# Reading the interface between a minibinder and a DUF6881 protein

We begin with a 73-residue minibinder set against a DUF6881 domain-containing protein from Streptomycetaceae.

Target sequence: MEHWKVEWFHESETDPTLIYSEIGEDGYEVRKVHQYRDGRLLRSDEWHESREIGLSEVPVGTIEEVARQPEFAAIRVQLAEFEHFWTTATWPSP

Starting design: QARYSALLLTHAEIEEIYERFGEGFDEEEFRRHKPPAPTPRERRRFRRENPEPVTAYFHAMLAKARELEAAQQ

Structure prediction before any mutation:
């Protein structure tokens, strides 16, 4: 497992500004947290998704590929940081 | 490789974009490879067990869907 913190620089009120991902060895996400511009935190996993948040439908690639994109800043984080956001977040509404 | 912003699209958002802007998709091929599962776990399992051409087609769908959504905003 590895954990990513991705910041997304945009002006949208409906897209997340921060994405935390837990990524399995096969490159698929297994848990995810969004933070939105208003500070709201949502989480998603293999059982819980909505129109607002869900796990990637394909492997996510490498963090270096994400970091090369100008609208993102991406770093690896420790499990403890991921778990803090995960436990603070709420499930999406169906 | 798909842009990271495209990977953030949810299943529901991809379906909505397809329904709005389905011209240029091979609808029959898409339906043949669309997972019959209601949960994200089941959909990903289906793709892992049926990698090519399902994975390649879905990557193209994600890239197109994000392009069309961006054109509206």
């Amino acid at each position: 497992m590895e954990h990513w913190k991705v910041e997304w620089f945009h002006e949208s009120e409906t897209d997340p500004t921060l994405i935390y991902s837990e990524i399995g060895e096969d490159g698929y996400e297994v848990r995810k947290v969004h933070q939105y511009r208003d500070g709201r935190l949502l989480r998603s996993d293999e059982w819980h998704e909505s129109r607002e948040i869900g796990l990637s439908e394909v492997p996510v690639g490498t963090i270096e590929e994400v970091a090369r994109q100008p609208e993102f800043a991406a770093i690896r984080v420790q499990l403890a940081e991921f778990e803090h956001f995960w436990t603070t977040a709420t499930w999406p509404s169906p | 490789q798909a842009r990271y912003s495209a990977l953030l699209l949810t299943h529901a958002e991809i379906e909505e974009i397809y329904e709005r802007f389905g011209e240029g998709f091979d609808e029959e091929e898409f339906r043949r490879h669309k997972p019959p599962a209601p949960t994200p776990r089941e959909r990903r399992r289906f793709r892992r067990e049926n990698p090519e051409p399902v994975t390649a087609y879905f990557h193209a769908m994600l890239a197109k869907a994000r392009e069309l959504e961006a054109a509206q905003q």

All structures and outcomes here are computed rather than measured, with each mutation judged by how a structure prediction model scores the interface.

The binder's N-terminal loop lies across a hydrophobic patch, where Y4, S5, L7 and L8 between them cover the target's V6, W8, I19, V60, V66 and F72. Helix 1 offers E13 and E16 to target R51. Helix 3 presents four arginines, R41, R43, R44 and R47, to the target's acidic E46, E49 and E57, while another, R48, pairs with target D26. On helix 4, F58 and H59 rest against target E57 and V58.

Each variant is made from the best design so far, which we will call the parent sequence. Mutations always refer to the binder.

## The arginine contacts

Take R3E, in the N-terminal loop, which is predicted to be harmless. The arginine forms a salt bridge with target E71, whereas the glutamate only grazes target Q69. Since even a charge reversal makes no real difference, that bridge probably contributes little. With nothing gained, the parent sequence keeps R3.

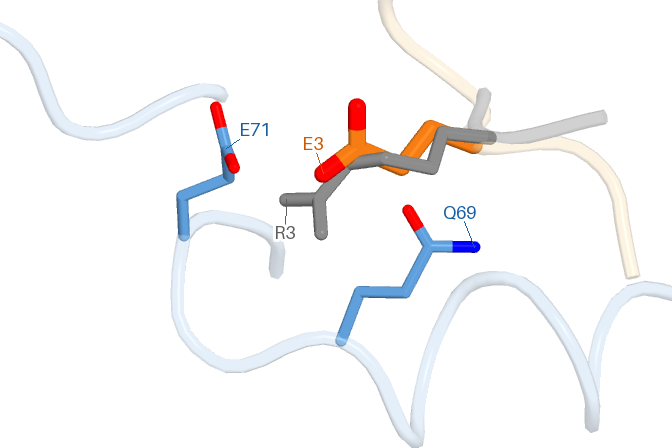
R3E near target Q69 and E71, with the old side chain in gray, the new one in orange and the target's residues in blue. In every panel, a dashed line is a polar contact in that particular model; some don't hold up in repeat predictions, and the text doesn't count them.

With R44M, on helix 3, the modelled interface improves greatly. The arginine lies against target Y28 and L55 and pairs with E46; the methionine simply rests against E46. Meanwhile, the binder's loop changes its grip: A6 meets target V60, L7 meets target V6, and L9 makes a backbone-to-backbone hydrogen bond with target E57, although L8 lets go of target I19 and T10 of target R51. The benefit may come from this reseating more than from the methionine's own contact. R44M is carried forward.

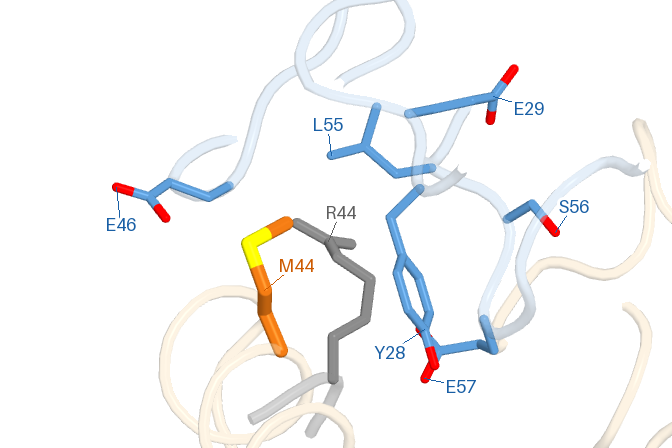
R44M among target Y28, E46, L55 and E57.

## The loop and helix 3

T10S is inferior by the score, so we leave it aside. Threonine and serine both touch target G54 from this loop position, but the binder's M44 loses its contact with target E46. The missing methyl group may help position the loop, though the local contacts offer no clear explanation.

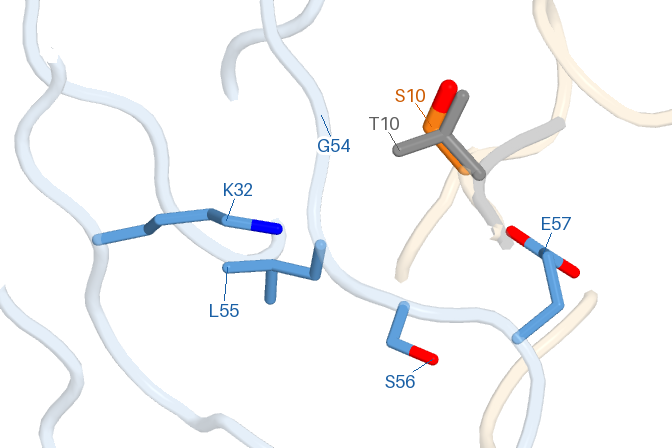
T10S beside target K32, G54 and L55.

Now consider A6M+R43Q+R48N, which is expected to be a far weaker binder. In the parent sequence, A6 touches target V60 and hydrogen-bonds through its backbone to target S56, R43 pairs with target E49 and E57, and R48 pairs with target D26. The variant cannot be placed reliably on the target and is dropped. Added bulk in the loop and lost positive charge on helix 3 are both plausible causes, and we cannot separate them here.

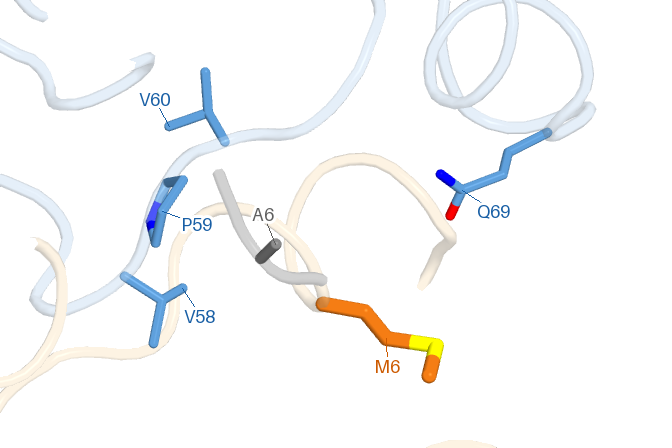
A6M, with the variant laid onto the earlier design's pose, near target V58, P59, V60 and Q69.

Under R41E, the modelled interface deteriorates. Either side chain leans on target W47 from helix 3, but the backbone hydrogen bond with target E46 disappears, as does the contact between binder P40 and target E49. A negative charge is probably unwelcome so close to these glutamates. R41 stays.

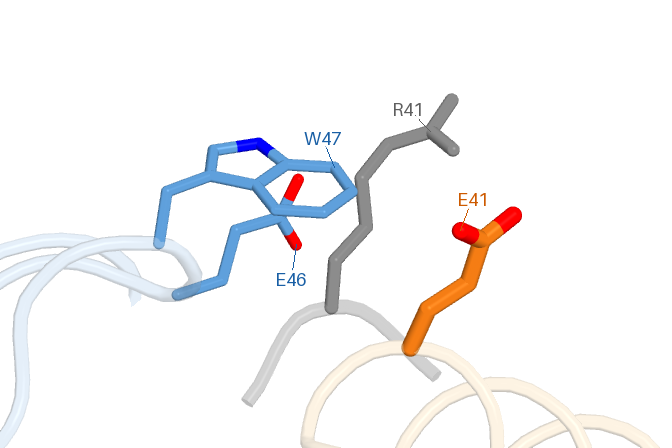
R41E next to target E46 and W47.

T10V is predicted to be harmful. Valine keeps the contact with target G54 and adds L55, while binder A12 slips away from target R51. Valine is about the size of threonine but lacks its hydroxyl, so this part of the loop may prefer some polarity. The parent sequence is unchanged.

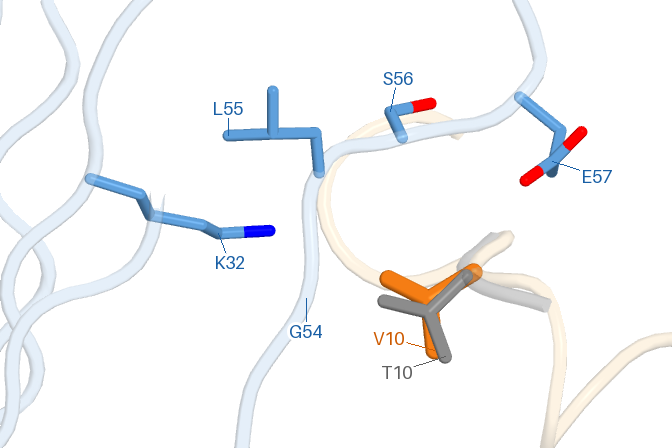
T10V alongside target G54, L55 and S56.

The combination A6P+T10S+N50H is superior by the score and becomes the parent sequence. P6 keeps alanine's contacts with target S56 and V60, S10 still touches target G54, and loop position 50 has no lasting target contact before or after. Binder H11 loosens from target E57. Proline might hold the loop in a suitable shape, but no variant isolates it. Notice that T10S, unfavorable alone, is carried along with the other two.

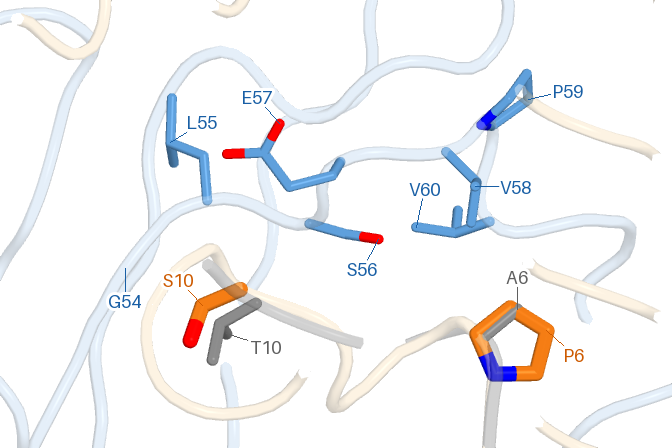
A6P+T10S along the target segment from G54 to V60.

## Around target E57 and V58

On helix 4, F58K makes the modelled interface deteriorate sharply. Phenylalanine lies against target E57 and V58. Lysine keeps both contacts and even adds a salt bridge and a hydrogen bond to E57. Elsewhere, binder R47 loses its hydrogen bond to target E57, R48 its bridge to target D26, and T55 its contact with target P59. The ring probably supplies a broad nonpolar support that a flexible, charged chain cannot replace, and F58 is retained.

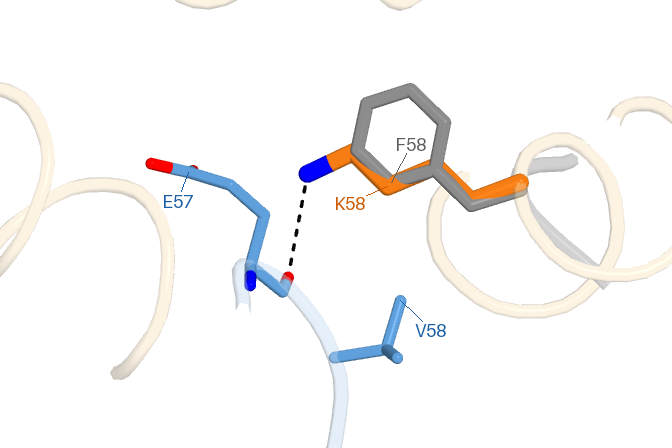
F58K against target E57 and V58.

Back in the loop, P6M is far inferior by the score. Methionine preserves the contacts with target S56 and V60 and reaches V58 as well. However, binder L9 loses that same V58, and A2 comes off target W8 and F72. A long side chain here seems to unsettle the rest of the loop in a way that compact alanine and proline do not. We keep P6.

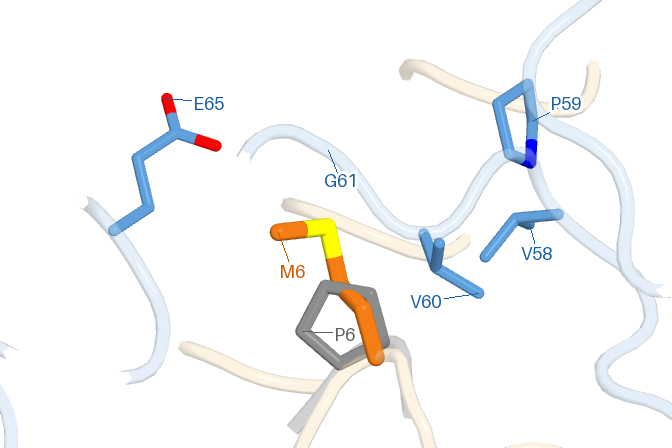
P6M near target V58, P59 and V60.

H11S, on helix 1, leaves the modelled interface about as good as before. Histidine only brushes target E49, L55 and E57, while serine settles against E57. Binder A2 gains a backbone hydrogen bond to target E71, and R47 loses its hydrogen bond to target E57. These appear to be minor exchanges, and the parent sequence stands.

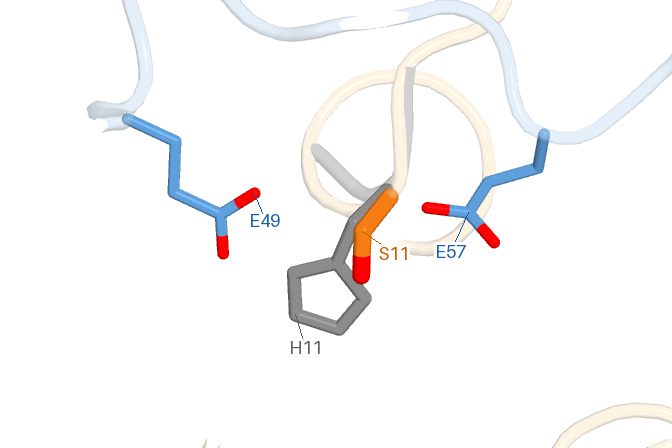
H11S with target E49 and E57.

## The hydrophobic patch and the periphery

For A2L+L7G+L8W, we expect a much weaker binder. In the parent sequence, A2 sits against target W8, E71 and F72; L7 covers target V6 and V60 and hydrogen-bonds through its backbone to target K32; and L8 touches target W8. In the variant, the pose shifts. L2 finds no stable partner, G7 has only a backbone hydrogen bond to target S56, the new tryptophan meets target F72, and binder P6 loses both its contacts. Removing the L7 side chain is a likely contributor, though it is not tested alone. None of these mutations is kept.

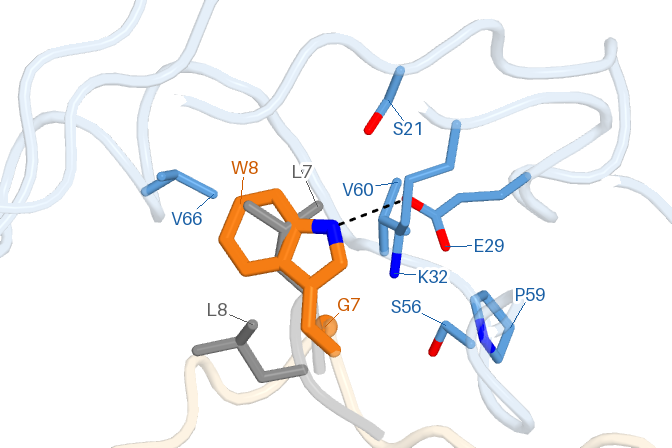
L7G+L8W with target K32, S56, V60 and V66.

A2L+L8M+H59I is predicted to be very harmful and is also discarded. M8 holds on to target W8 and adds I19, and position 59 on helix 4 only skims the target with either side chain. The conspicuous loss is at position 2, where leucine gives up target W8 and F72 and scarcely reaches E71. That makes A2L a suspect, without clearing the other two.

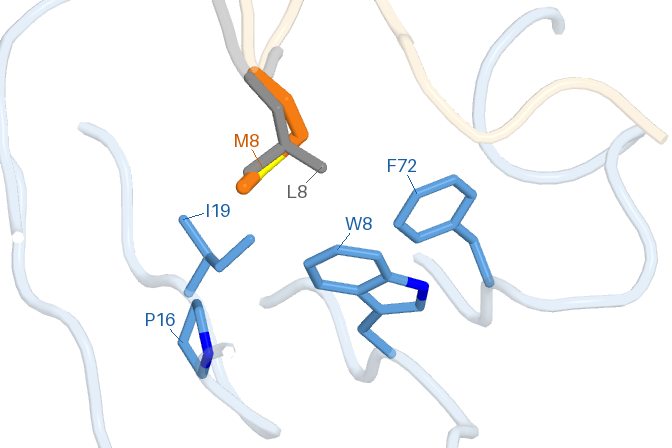
L8M among target W8, P16, I19 and F72.

E67A, farther along helix 4, is inferior by the score. Neither residue makes a persistent contact with the target, so the contacts do not explain this result. E67 remains.

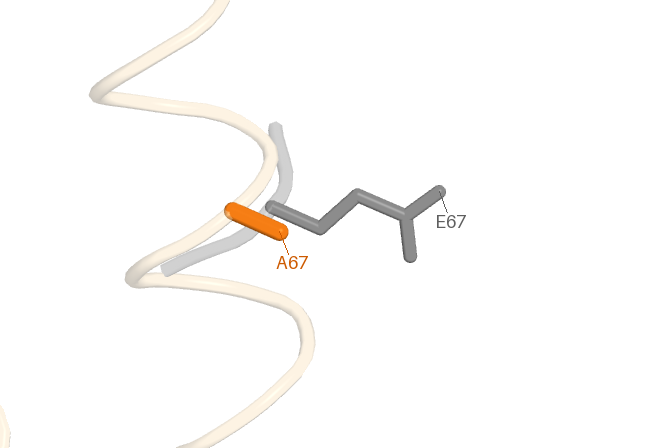
E67A, with no target residue close enough to be drawn.

With A2F, the modelled interface deteriorates. Alanine fits against target W8, E71 and F72, but phenylalanine finds no settled contact, and binder R47 loses its hydrogen bond to target E57. We might expect a ring to suit an aromatic patch, yet both leucine and phenylalanine fail to stay there, which suggests room for only a small side chain. The parent sequence keeps A2.

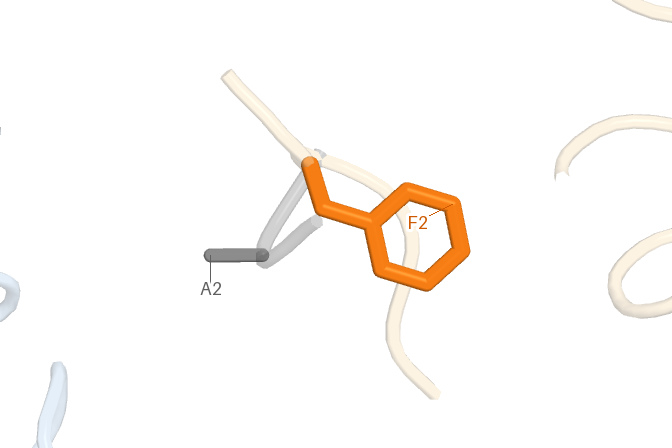
A2F, with the old binder laid onto the new pose and no target residue near enough to be drawn.

L8V is expected to give a weaker binder. Valine still touches target W8, and the binder even gains a contact from L7 to target F72 and a backbone hydrogen bond from R41 to target E46. The contacts alone do not account for the decline; perhaps the shorter, beta-branched side chain covers the tryptophan less well. We stay with leucine.

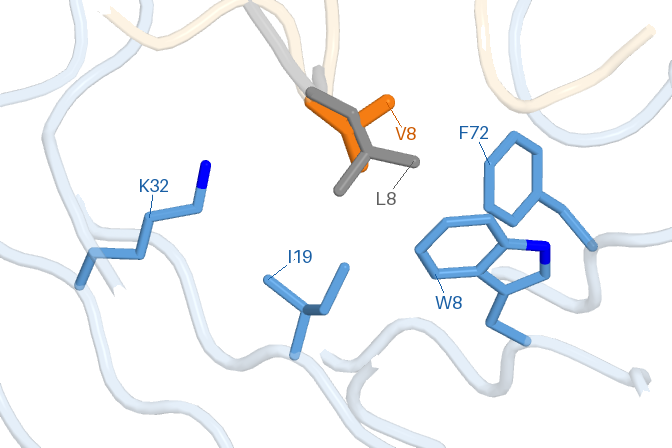
L8V beside target W8, I19, K32 and F72.

At the binder's N-terminus, Q1Y is predicted to be harmful. Glutamine makes only glancing contact with target E71. Tyrosine lies against target W8 and H10 and hydrogen-bonds to D15 and, through its backbone, to E71. But binder A2 loses target W8, and P6 loses target V60. The tyrosine may be competing with its own loop for the patch, and it is not adopted.

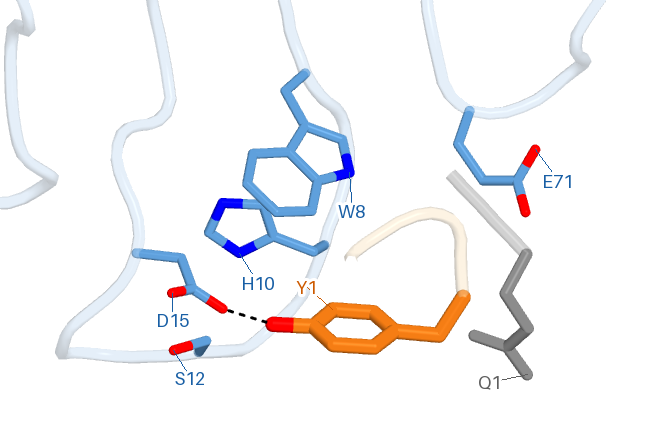
Q1Y near target W8, H10, D15 and E71.

R3N+L7W+F58K proves far inferior by the score. In the parent sequence, R3 now rests on target W8 and pairs with target D15, L7 engages target V6, V60 and K32, and F58 covers target E57 and V58. No trustworthy placement emerges for the variant, so we have no new contacts to read and we set it aside. F58K is very damaging alone, which leaves the effects of the other two uncertain.

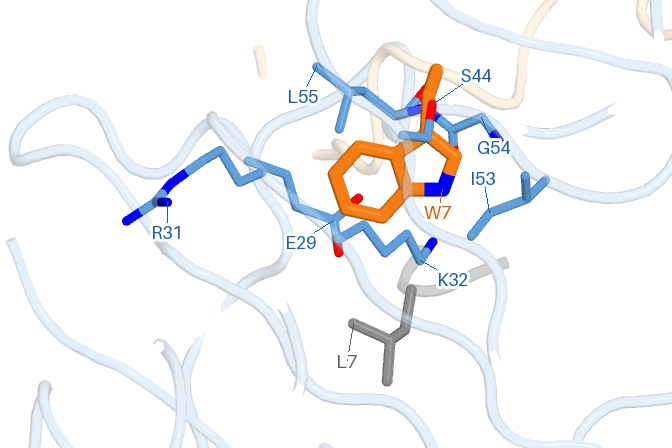
L7W, with the variant laid onto the earlier design's pose, near target E29, K32, I53 and L55.

I14H, on helix 1, is predicted to be harmless, but brings no gain and is not carried forward. Isoleucine touches target E57, whereas histidine has no consistent partner. Binder R47 loses its hydrogen bond and close contact with target E57, R48 loses its bridge to target D26, and A2 gains a backbone hydrogen bond to target E71. Those arginine contacts thus look dispensable here, which supports blaming the earlier F58K result on the exchange of the ring for a charge.

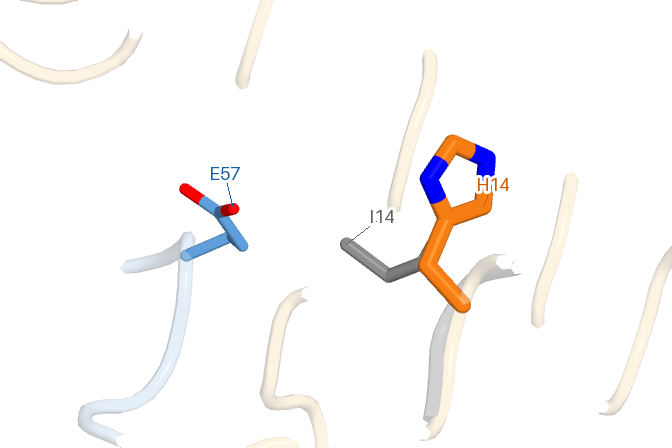
I14H next to target E57.

## The whole interface

The best design overall carries A6P+T10S+R44M+N50H. It is far superior to the starting design by the score, and its interface is predicted with confidence.

Final design: QARYSPLLLSHAEIEEIYERFGEGFDEEEFRRHKPPAPTPRERMRFRREHPEPVTAYFHAMLAKARELEAAQQ

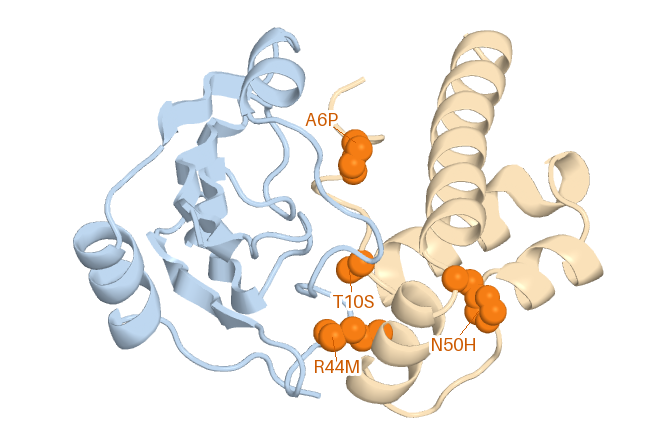
The whole final complex, with the target in pale blue, the binder in pale orange and the side chains that differ from the start as orange spheres.

So what does this target want? The predictions favor a closely fitted N-terminal loop across the target's V6, W8, V60 and F72. On the binder, that means a small residue at position 2, a compact one such as proline at 6, and leucines at 7 and 8, with the backbone of L9 bonded to target E57. Position 10 appears to suit a small polar residue: threonine is preferred in direct comparisons, although the best design carries serine.

On helix 3, the predictions favor methionine over arginine at 44, the one mutation that gives a large gain by itself, and arginine over glutamate at 41. Binder R43, R47 and R48 complement the acidic surface, though none is tested alone. On helix 4, they favor phenylalanine at 58, against target E57 and V58. Binder positions 11 and 14 look more forgiving.

The changes to avoid, by these predictions, are bulk at binder positions 1, 2 and 6, valine at 8 or 10, a negative charge at 41, lysine at 58 and, for no evident reason, alanine at 67. Several of these add contacts of their own, so judge each mutation by what happens to the whole modelled interface.